# Recognition of a Sorting Domain by an Antibody Fv

The target is a Secretion system C-terminal sorting domain-containing protein from Ignavibacteria.

Target sequence: MTFPEDPLVDVKDDISSEYDYFLFQNYPNPFNPITTIKYSIKHSGFVSLKVFDILGREIASLVSDVQPEGNHSYIFDGQNLTSGVYFISLTVEGIVISSKMIVAK

Starting binder, an antibody Fv with heavy chain (HC) and light chain (LC), each numbered sequentially from its first residue: VH: QVQLQQSGAELSKPGASVKMSCKASGYNFLRHETHWIKQRPGQGLEWIGYILPFFGGTEYNQNFKDKATLTADKSSSTAYMELSSLTSEDSAVYYCARLNARSSYWGQGTTLTVSS VL: DIQLTQSPSSLAVSAGDNVTMSCKSSQSYPGERGLKNLMAWYQQKPGQSPKLLIYWGKKRYSGVPDRFTGSGSGTDFTLTISRVQVEDLAIYYCHQQNGLQTFGGGTKLEIK

Modelled complex:
């Protein structure tokens, strides 16, 4: 079963805040061991960027602070992860957008 | 229309546990943090923590991490808070809320009374 | 952790008066280039849940009358209510969400 609420497909679901934020597909994907995560926010706000495994367990907390509006980029090192599917979670102002990333060792 | 409907009043004894609920409707429950706030009679608002149902992730006010446990049922769009080892200090109204920087929606509150 | 200190703790005024209440933060806003003020003000009437009045320090939430004005920067923020009406009887809380959520202790407004 695919991730039921694929953030890339659902980018327009949340009419209240969704147009203010978006999460790009990480590149490269699949990756080994380095990928770049990019996102954009329209208004300064508190940003939480995290990685989860397929069981919903938090693997890493990459960003957790107030960020200015504009484009942002994070270089993620998956060296200590096993091959498989992981989820990138971008939460801005209490609303989450998620994307799937694939580690292929 | 965004609504948060909380469970009814609770009467408990010291040392017991209680679990209260917050049913969300009118929005995508999975994608929004659900926050919990305590208010003792005649006192101010005290933030307990939140749950983000999409992954089940939680954050807690340090003062509550040994007191409160936050969970959610995705299929019923319901958030839960369990309070353990109850004392009279836990007697309060407990709110659930959807807090976004530019909007907020609050449940009606659940009154908990802890008495011997 | 950010502390929010509100003053006065209470005040009583006549209908038609203008009132100002203060919220002081233990951390400065704006502290960095391009960052938005994440200060908010809430109104809680007796027996009711809190309701959002002001967000981003000064923006009125939908449906909030223009007699409610938020202002301030750095560590000092104010809520001003012009031409206070009887229905404004409430406790007013400031609130911030730079990570964890913090509420001030509240200012109780009474109408004589």
């Amino acid at each position: 079963m695919t991730f039921p609420e694929d953030p890339l497909v659902d980018v327009k679901d949340d009419i209240s805040s969704e147009y203010d934020y978006f999460l790009f597909q990480n590149y490269p994907n699949p990756f080994n061991p380095i990928t770049t995560i990019k996102y954009s926010i329209k208004h300064s706000g508190f940003v939480s960027l995290k990685v989860f495994d397929i069981l919903g367990r938090e693997i890493a907390s990459l960003v957790s602070d107030v960020q200015p509006e504009g484009n942002h980029s994070y270089i993620f090192d998956g060296q200590n992860l096993t091959s498989g599917v992981y989820f990138i979670s971008l939460t801005v102002e209490g609303i989450v957008i998620s994307s799937k990333m694939i580690v292929a060792k | 229309q965004v609504q948060l409907q909380q469970s009814g009043a609770e009467l408990s004894k010291p040392g017991a546990s209680v679990k209260m609920s917050c049913k969300a409707s009118g929005y995508n429950f999975l994608r929004h943090e659900t926050h919990w706030i305590k208010q003792r009679p005649g006192q101010g608002l005290e933030w307990i923590g939140y749950i983000l149902p999409f992954f089940g992730g939680t954050e807690y006010n340090q003062n509550f991490k040994d007191k409160a446990t936050l969970t959610a049922d995705k299929s019923s769009s319901t958030a839960y808070m369990e309070l353990s080892s109850l004392t009279s200090e836990d007697s309060a109204v407990y709110y659930c809320a959807r807090l976004n920087a530019r909007s907020s929606y609050w449940g009606q509150g659940t009154t908990l009374t802890v008495s011997s | 952790d950010i502390q929010l200190t509100q003053s006065p703790s209470s005040l009583a005024v006549s209908a038609g008066d203008n009132v100002t209440m203060s919220c002081k933060s233990s951390q400065s806003y704006p502290g960095e280039r391009g960052l938005k003020n994440l200060m908010a003000w809430y109104q809680q009437k007796p027996g009711q849940s809190p309701k959002l009045l002001i967000y981003w320090g000064k923006k009125r939430y939908s449906g909030v009358p223009d007699r409610f004005t938020g202002s301030g920067s750095g560590t000092d923020f104010t809520l001003t209510i012009s031409r206070v009406q009887v229905e404004d009887l409430a406790i007013y809380y400031c609130h911030q969400q730079n990570g964890l959520q913090t509420f001030g202790g509240g200012t109780k407004l009474e109408i004589k």

Nobody has measured binding here; every structure and every effect described below is computed.

## The heavy-chain loops and the light-chain flank

Trial 1 combines HC Phe55Met, in CDR-H2, with HC Asn100Ala, in CDR-H3. The pair is predicted to destabilize the complex strongly. In the starting design, Phe55 lies against the target's Phe52, Phe87 and Ser89, while Asn100 only grazes Glu93. With both changes made, the model no longer places the binder reliably, so the new contacts cannot be read. Methionine is nonpolar but has no aromatic ring, which may make it a poorer partner for two phenylalanines. The trial cannot say how much of the loss belongs to Asn100Ala. The starting design remains the working design.

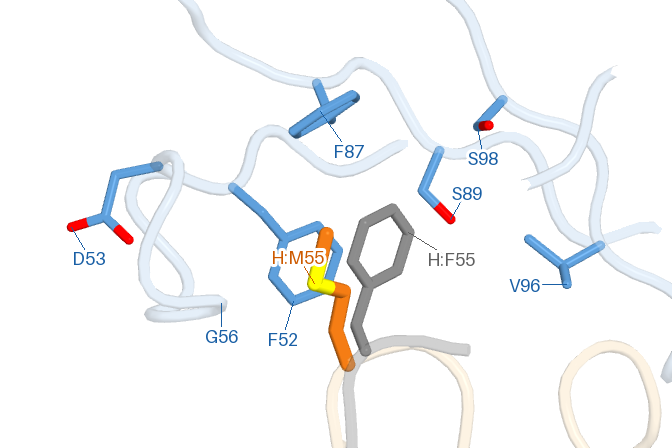
HC Phe55Met near target residues Phe52, Phe87 and Ser89, with the old side chain in gray, the new one in orange and the target's residues in blue. Dashes in these pictures mark polar contacts in a single prediction; a bond that most other predictions lack is treated as absent in the text.

Trial 2 pairs HC Arg102Thr, in CDR-H3, with LC Leu35Ile, in CDR-L1. Together they are predicted to destabilize the complex strongly, and the working design stays as it was. Arg102 starts with a salt bridge to the target's Glu93, a hydrogen bond to Tyr21 and packing against His43. Leu35 rests on Val66, Gln67 and Pro68. No dependable arrangement is predicted for the changed binder. Threonine carries no charge and cannot replace the salt bridge to Glu93, a likely part of the cost. Leu35Ile is a much milder swap, but its share is unknown.

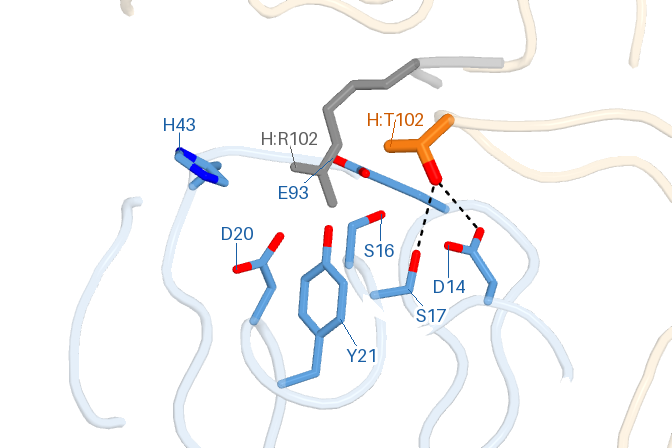
HC Arg102Thr near target residues Tyr21, His43 and Glu93.

Trial 3 brings LC Leu35Ile back, now with LC Gly99Ser in CDR-L3. Again the complex is predicted to be strongly destabilized, and the changes are dropped. Leu35 has the same contacts as before, with Val66, Gln67 and Pro68, and Gly99 makes only marginal contact with the target's Phe46. The model gives no trustworthy placement afterwards. Both changes are small, and the starting contacts do not explain so large an effect. Leu35Ile has now appeared in two unfavorable pairs, but never alone.

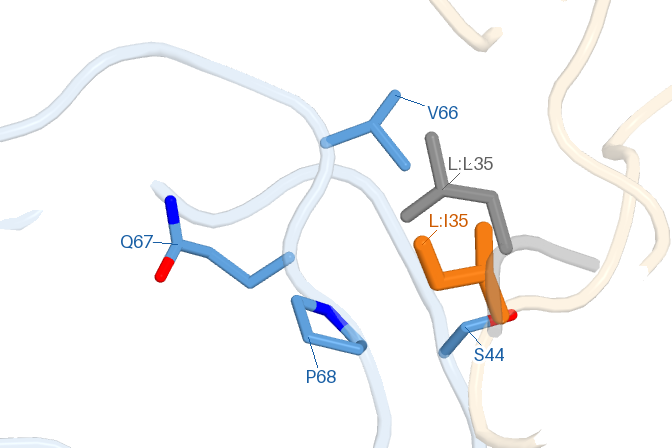
LC Leu35Ile near target residues Ser44, Val66, Gln67 and Pro68.

## The first and second heavy-chain loops

In trial 4, two neighbors in CDR-H1 become aromatic: HC Leu30Phe and HC Arg31Phe. The prediction is a strong destabilization of the complex, so neither is kept. Leu30 barely reaches the target's Val96. Arg31 does far more: it forms a salt bridge with Asp10, packs against Val96, and hydrogen-bonds to that residue's backbone through both its side chain and its own backbone. The binding arrangement becomes uncertain once the changes are in. Phenylalanine cannot form the salt bridge to Asp10, which may account for part of the loss.

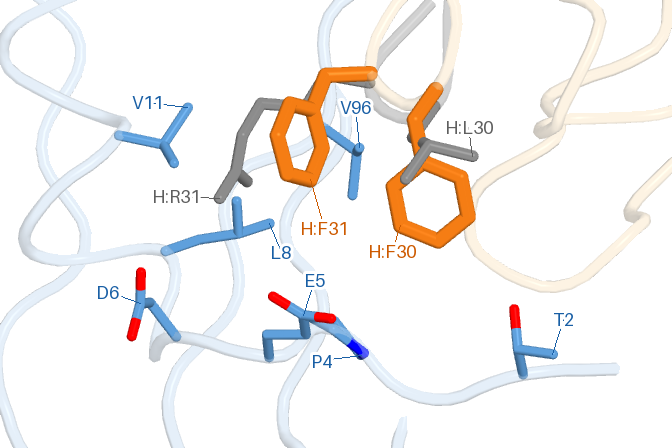
HC Leu30Phe and HC Arg31Phe near the target's Val96 and its N-terminal residues, including Pro4, Asp6 and Leu8.

Trial 5 joins HC Phe54Ile, in CDR-H2, to LC Trp56Glu, in CDR-L2. This pair too is predicted to destabilize the complex strongly, leaving the working design unchanged. Phe54 sits against the target's Val96 and Ser98, and Trp56 covers His43. No reliable placement follows the changes. Each one removes an aromatic ring from a packing contact, which may be what hurts, though the two effects cannot be separated.

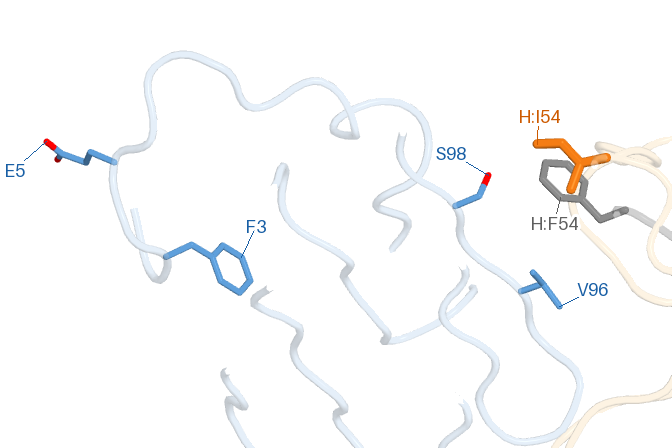
HC Phe54Ile near target residues Val96 and Ser98.

Trial 6 stays within CDR-H2, with HC Leu52Asn and HC Gly57Asp. The pair is predicted to stabilize the complex, and both changes enter the working design. Residue 52 packs against the target's Val96 as leucine and still does as asparagine. Gly57 has no lasting contact, whereas Asp57 forms a salt bridge with Lys50 and lies against Phe52, despite sitting near the like-charged Glu58.

The binder also shifts. HC Glu33 now packs on Thr91, HC Arg98 forms a salt bridge with Asp14, and the side chain of LC Asn37 hydrogen-bonds to the backbone of Ser44. In exchange, HC Arg31 and HC Phe54 lose their packing on Val96, and HC His32 loses its packing on Ile95. The attraction between Asp57 and Lys50 is a plausible source of the gain, but Leu52Asn is not tested apart from it.

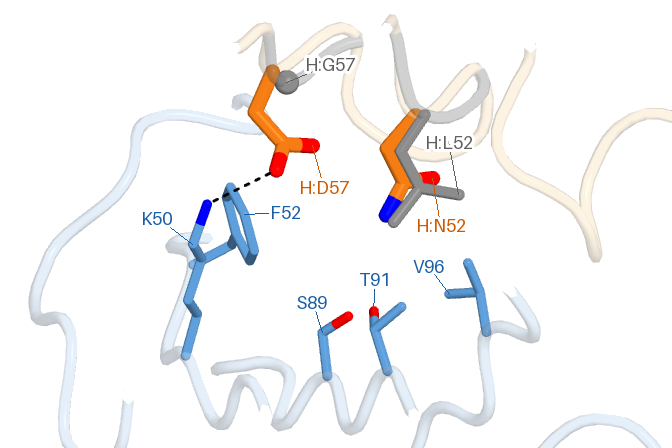
HC Leu52Asn and HC Gly57Asp near target residues Lys50, Phe52 and Val96.

## The third heavy-chain loop and its light-chain neighbor

Trial 7 makes a single change in CDR-H3, HC Leu99Ile. It is predicted to destabilize the complex, and leucine is retained. Both side chains touch the target's Glu93 and Gly94 only lightly, so the listed contacts do not explain the result. A role in supporting the loop is possible, but nothing here shows it.

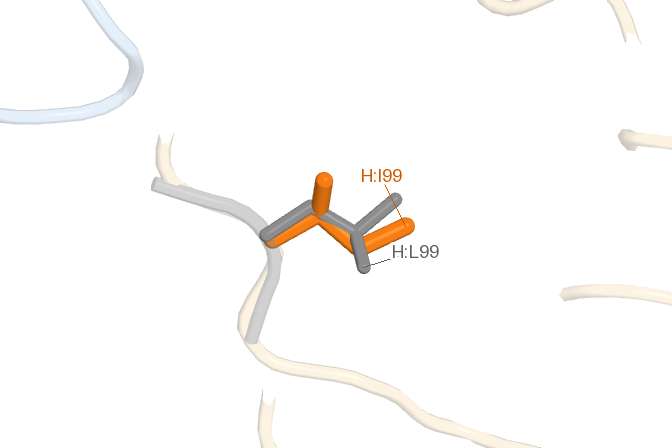
HC Leu99Ile, with no target residue close enough to be drawn.

Trial 8 turns to CDR-L1 with LC Asn37Tyr. The stability of the complex is predicted to stay about the same, and the change is not carried forward. Asn37 gives up its side-chain hydrogen bond to the backbone of the target's Ser44, and Tyr37 finds no lasting contact of its own. Elsewhere, HC Arg102 gains packing on His43, and LC Leu35 gains packing on Val66 and Gln67. These gains may offset the lost hydrogen bond.

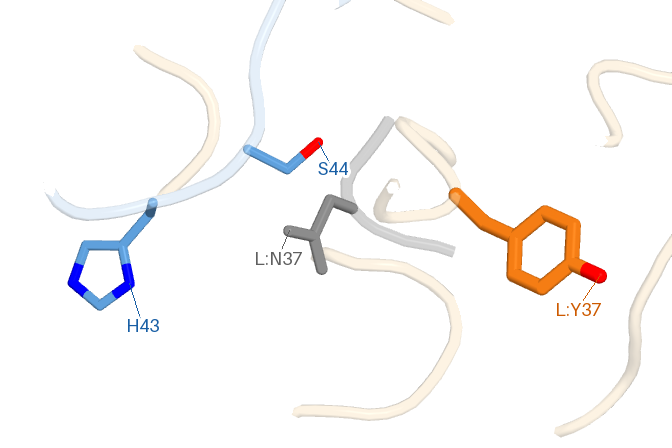
LC Asn37Tyr near target residues His43 and Ser44.

Trial 9 tests HC Asn100Val in CDR-H3. Alone, this change is predicted to destabilize the complex, so asparagine stays. In the working design, the side chain of Asn100 hydrogen-bonds to the backbone of the target's Glu93. Val100 instead packs against Ile15 and Glu93. Nearby, HC His32 gains a hydrogen bond and packing with Asp13, and HC Arg98 exchanges its salt bridge with Asp14 for one with Asp13. Valine's side chain cannot form hydrogen bonds, and the new packing may not make up for that.

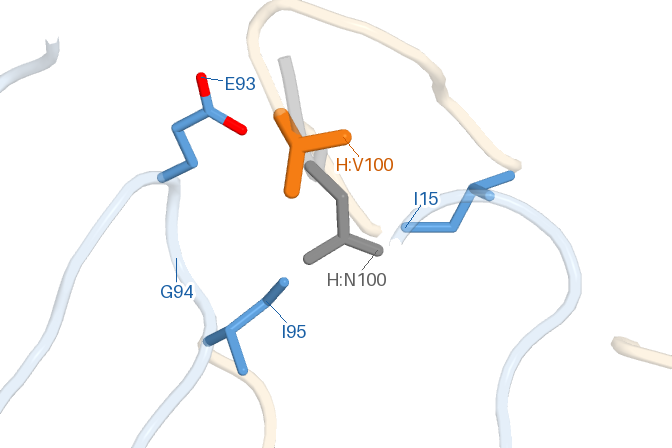
HC Asn100Val near target residues Ile15, Glu93, Gly94 and Ile95.

Trial 10 moves one residue along the same loop, to HC Ala101Thr. This single change is predicted to destabilize the complex strongly, and it is rejected. Ala101 packs against the target's Glu93; with threonine there, the model cannot settle on a dependable arrangement. Threonine is larger and more polar than alanine, and the extra bulk may not be accommodated.

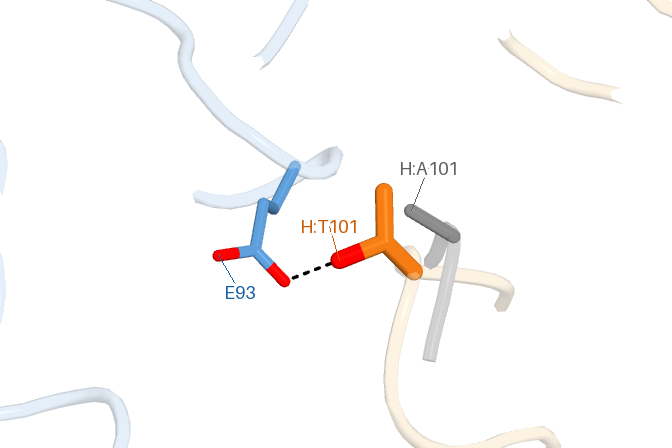
HC Ala101Thr near the target's Glu93.

## The heavy-chain loops over the strands

Trial 11 removes two acidic side chains: HC Glu33Leu in CDR-H1 and LC Glu32Ala in CDR-L1. The complex is predicted to be stabilized, and both changes join the working design. Glu33 packs on the target's Thr91 and Gly94 and shares a backbone-to-backbone hydrogen bond with Gly94. Leu33 keeps all of this and adds packing on Val96. LC residue 32 has no lasting contact with the target before or after. Nonpolar leucine probably suits Val96 better than charged glutamate does, although the two changes are not tried separately.

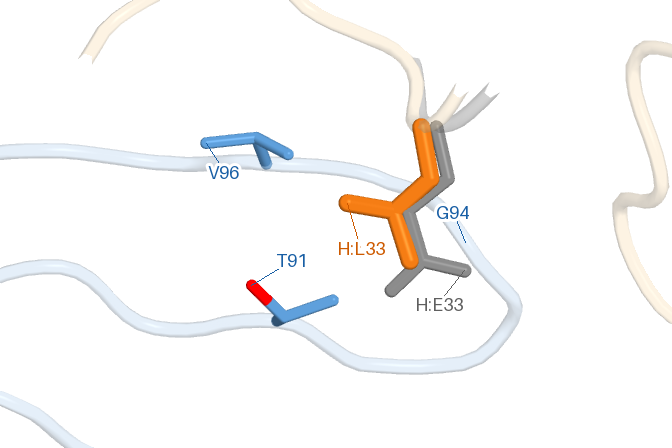
HC Glu33Leu near target residues Thr91, Gly94 and Val96.

Trial 12 couples HC Phe55Tyr, in CDR-H2, with LC Leu38Met, in CDR-L1. The outcome is a strong predicted destabilization of the complex, and the working design does not change. Phe55 now packs against the target's Phe52, Phe87, Ser89 and Ser98; Tyr55 keeps only the two phenylalanines. Leu38 lightly touches Gly45, Phe46 and Val66, while Met38 packs on Val66 alone. The binder shifts, and HC Asn52 gains a hydrogen bond to Ser89. Tyrosine retains the ring but adds a polar hydroxyl, which may fit this largely nonpolar site less well. The contribution of Leu38Met remains open.

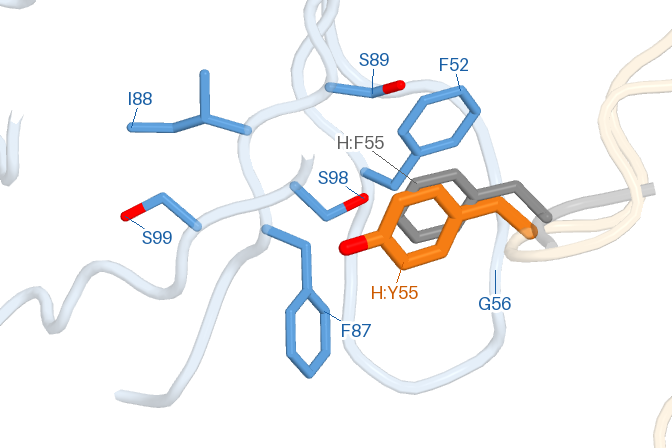
HC Phe55Tyr near target residues Phe52, Phe87, Ser89 and Ser98.

Trial 13 makes CDR-H1 more nonpolar through HC Arg31Leu and HC His32Ile. These are predicted to destabilize the complex strongly, so both original residues remain. The backbone-to-backbone hydrogen bond between residue 31 and the target's Val96 survives, and Leu31 adds packing on Leu8 and Asp13. His32 loses its hydrogen bond and packing with Asp13, while Ile32 packs on Ile15 and Ile95.

As the binder shifts, HC Asn100 packs on Glu93, LC Lys36 on Ser44 and LC Leu38 on Gly45, but HC Arg102 loses its salt bridge with Asp20. New nonpolar contacts apparently do not compensate for the polar and charged ones lost.

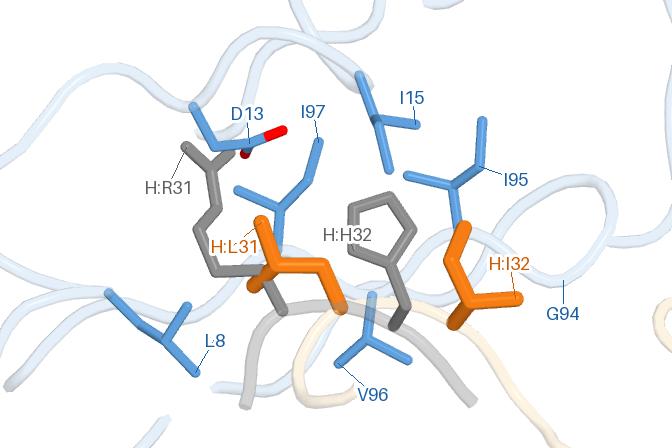
HC Arg31Leu and HC His32Ile near target residues Leu8, Asp13, Ile15, Ile95 and Val96.

## The light-chain edge

Trial 14 returns to CDR-L3 with LC Gly99Lys. This single change is predicted to stabilize the complex, and it enters the working design. Gly99 barely meets the target's Phe46, whereas Lys99 packs against it. The binder shifts, and LC Arg33 gains a salt bridge with Glu69. Lysine's long side chain offers a contact surface that glycine lacks, which probably helps.

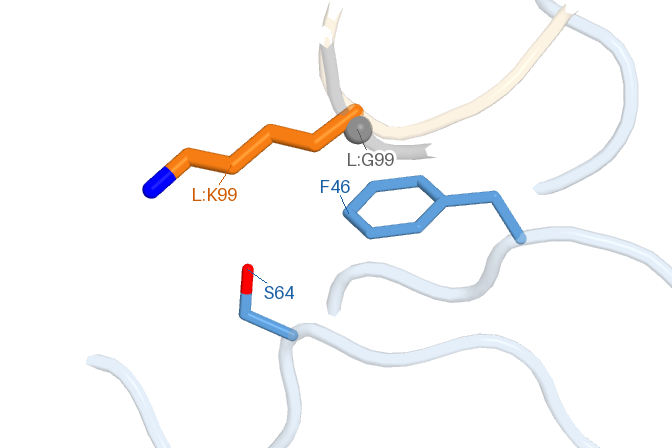
LC Gly99Lys near target residues Phe46 and Ser64.

Trial 15 alters two light-chain aromatics: LC Tyr29Met in CDR-L1 and LC Trp56Thr in CDR-L2. Together they are predicted to destabilize the complex, and neither is adopted. Tyr29 packs on the target's Val66 and Trp56 on His43; their replacements make no lasting contact. After a shift, HC Arg102 packs on His43 but loses its salt bridge with Asp20 and its packing on Ser17, and HC His32 loses a hydrogen bond to Glu18. Loss of aromatic surface is a likely factor, though the share of each change is unresolved.

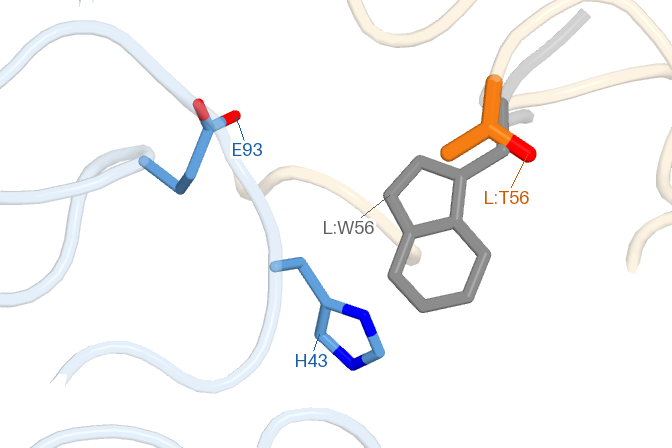
LC Trp56Thr near target residues His43 and Glu93.

## What this target wants from a binder

After the last trial, the best design is the one formed in trial 14. It carries HC Glu33Leu, HC Leu52Asn, HC Gly57Asp, LC Glu32Ala and LC Gly99Lys, and is predicted to stabilize the complex by a large margin over the start.

Final binder sequence: VH: QVQLQQSGAELSKPGASVKMSCKASGYNFLRHLTHWIKQRPGQGLEWIGYINPFFGDTEYNQNFKDKATLTADKSSSTAYMELSSLTSEDSAVYYCARLNARSSYWGQGTTLTVSS VL: DIQLTQSPSSLAVSAGDNVTMSCKSSQSYPGARGLKNLMAWYQQKPGQSPKLLIYWGKKRYSGVPDRFTGSGSGTDFTLTISRVQVEDLAIYYCHQQNKLQTFGGGTKLEIK

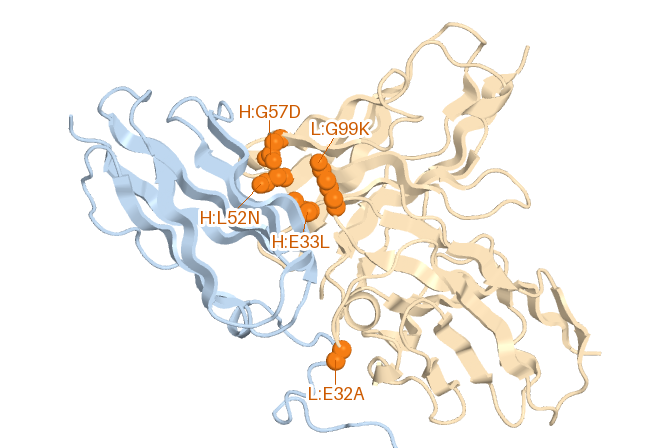
The whole final complex, with the target in pale blue, the binder in pale orange and the side chains that differ from the start as orange spheres.

The predictions favor a nonpolar core framed by matched charges. At the core, HC Phe55 covers the target's Phe52 and Phe87; methionine and tyrosine both fare badly there, though each was tried with a second change. HC Leu33 suits Thr91, Gly94 and Val96.

Around the core, charge should oppose charge. HC Asp57 faces Lys50, and HC Arg102 faces Asp20 and Glu93, although neither position was tested alone. HC Arg98 pairs with Asp14, and LC Arg33 with Glu69. In CDR-H1, the predictions favor keeping Arg31 and His32 over nonpolar replacements.

Near Glu93, the single changes speak more clearly: keep Asn100 for its hydrogen bond and Ala101 for its small size, and leave HC Leu99 alone even though its contacts do not show why.

On the light chain, Lys99 is favored against Phe46, and aromatic residues at 29 and 56 against Val66 and His43. Leu35 is best left in place, with the doubt that isoleucine was never tried by itself. Position 37 appears more tolerant. Above all, avoid trading a matched charge or a well-packed ring for a side chain that cannot do the same work.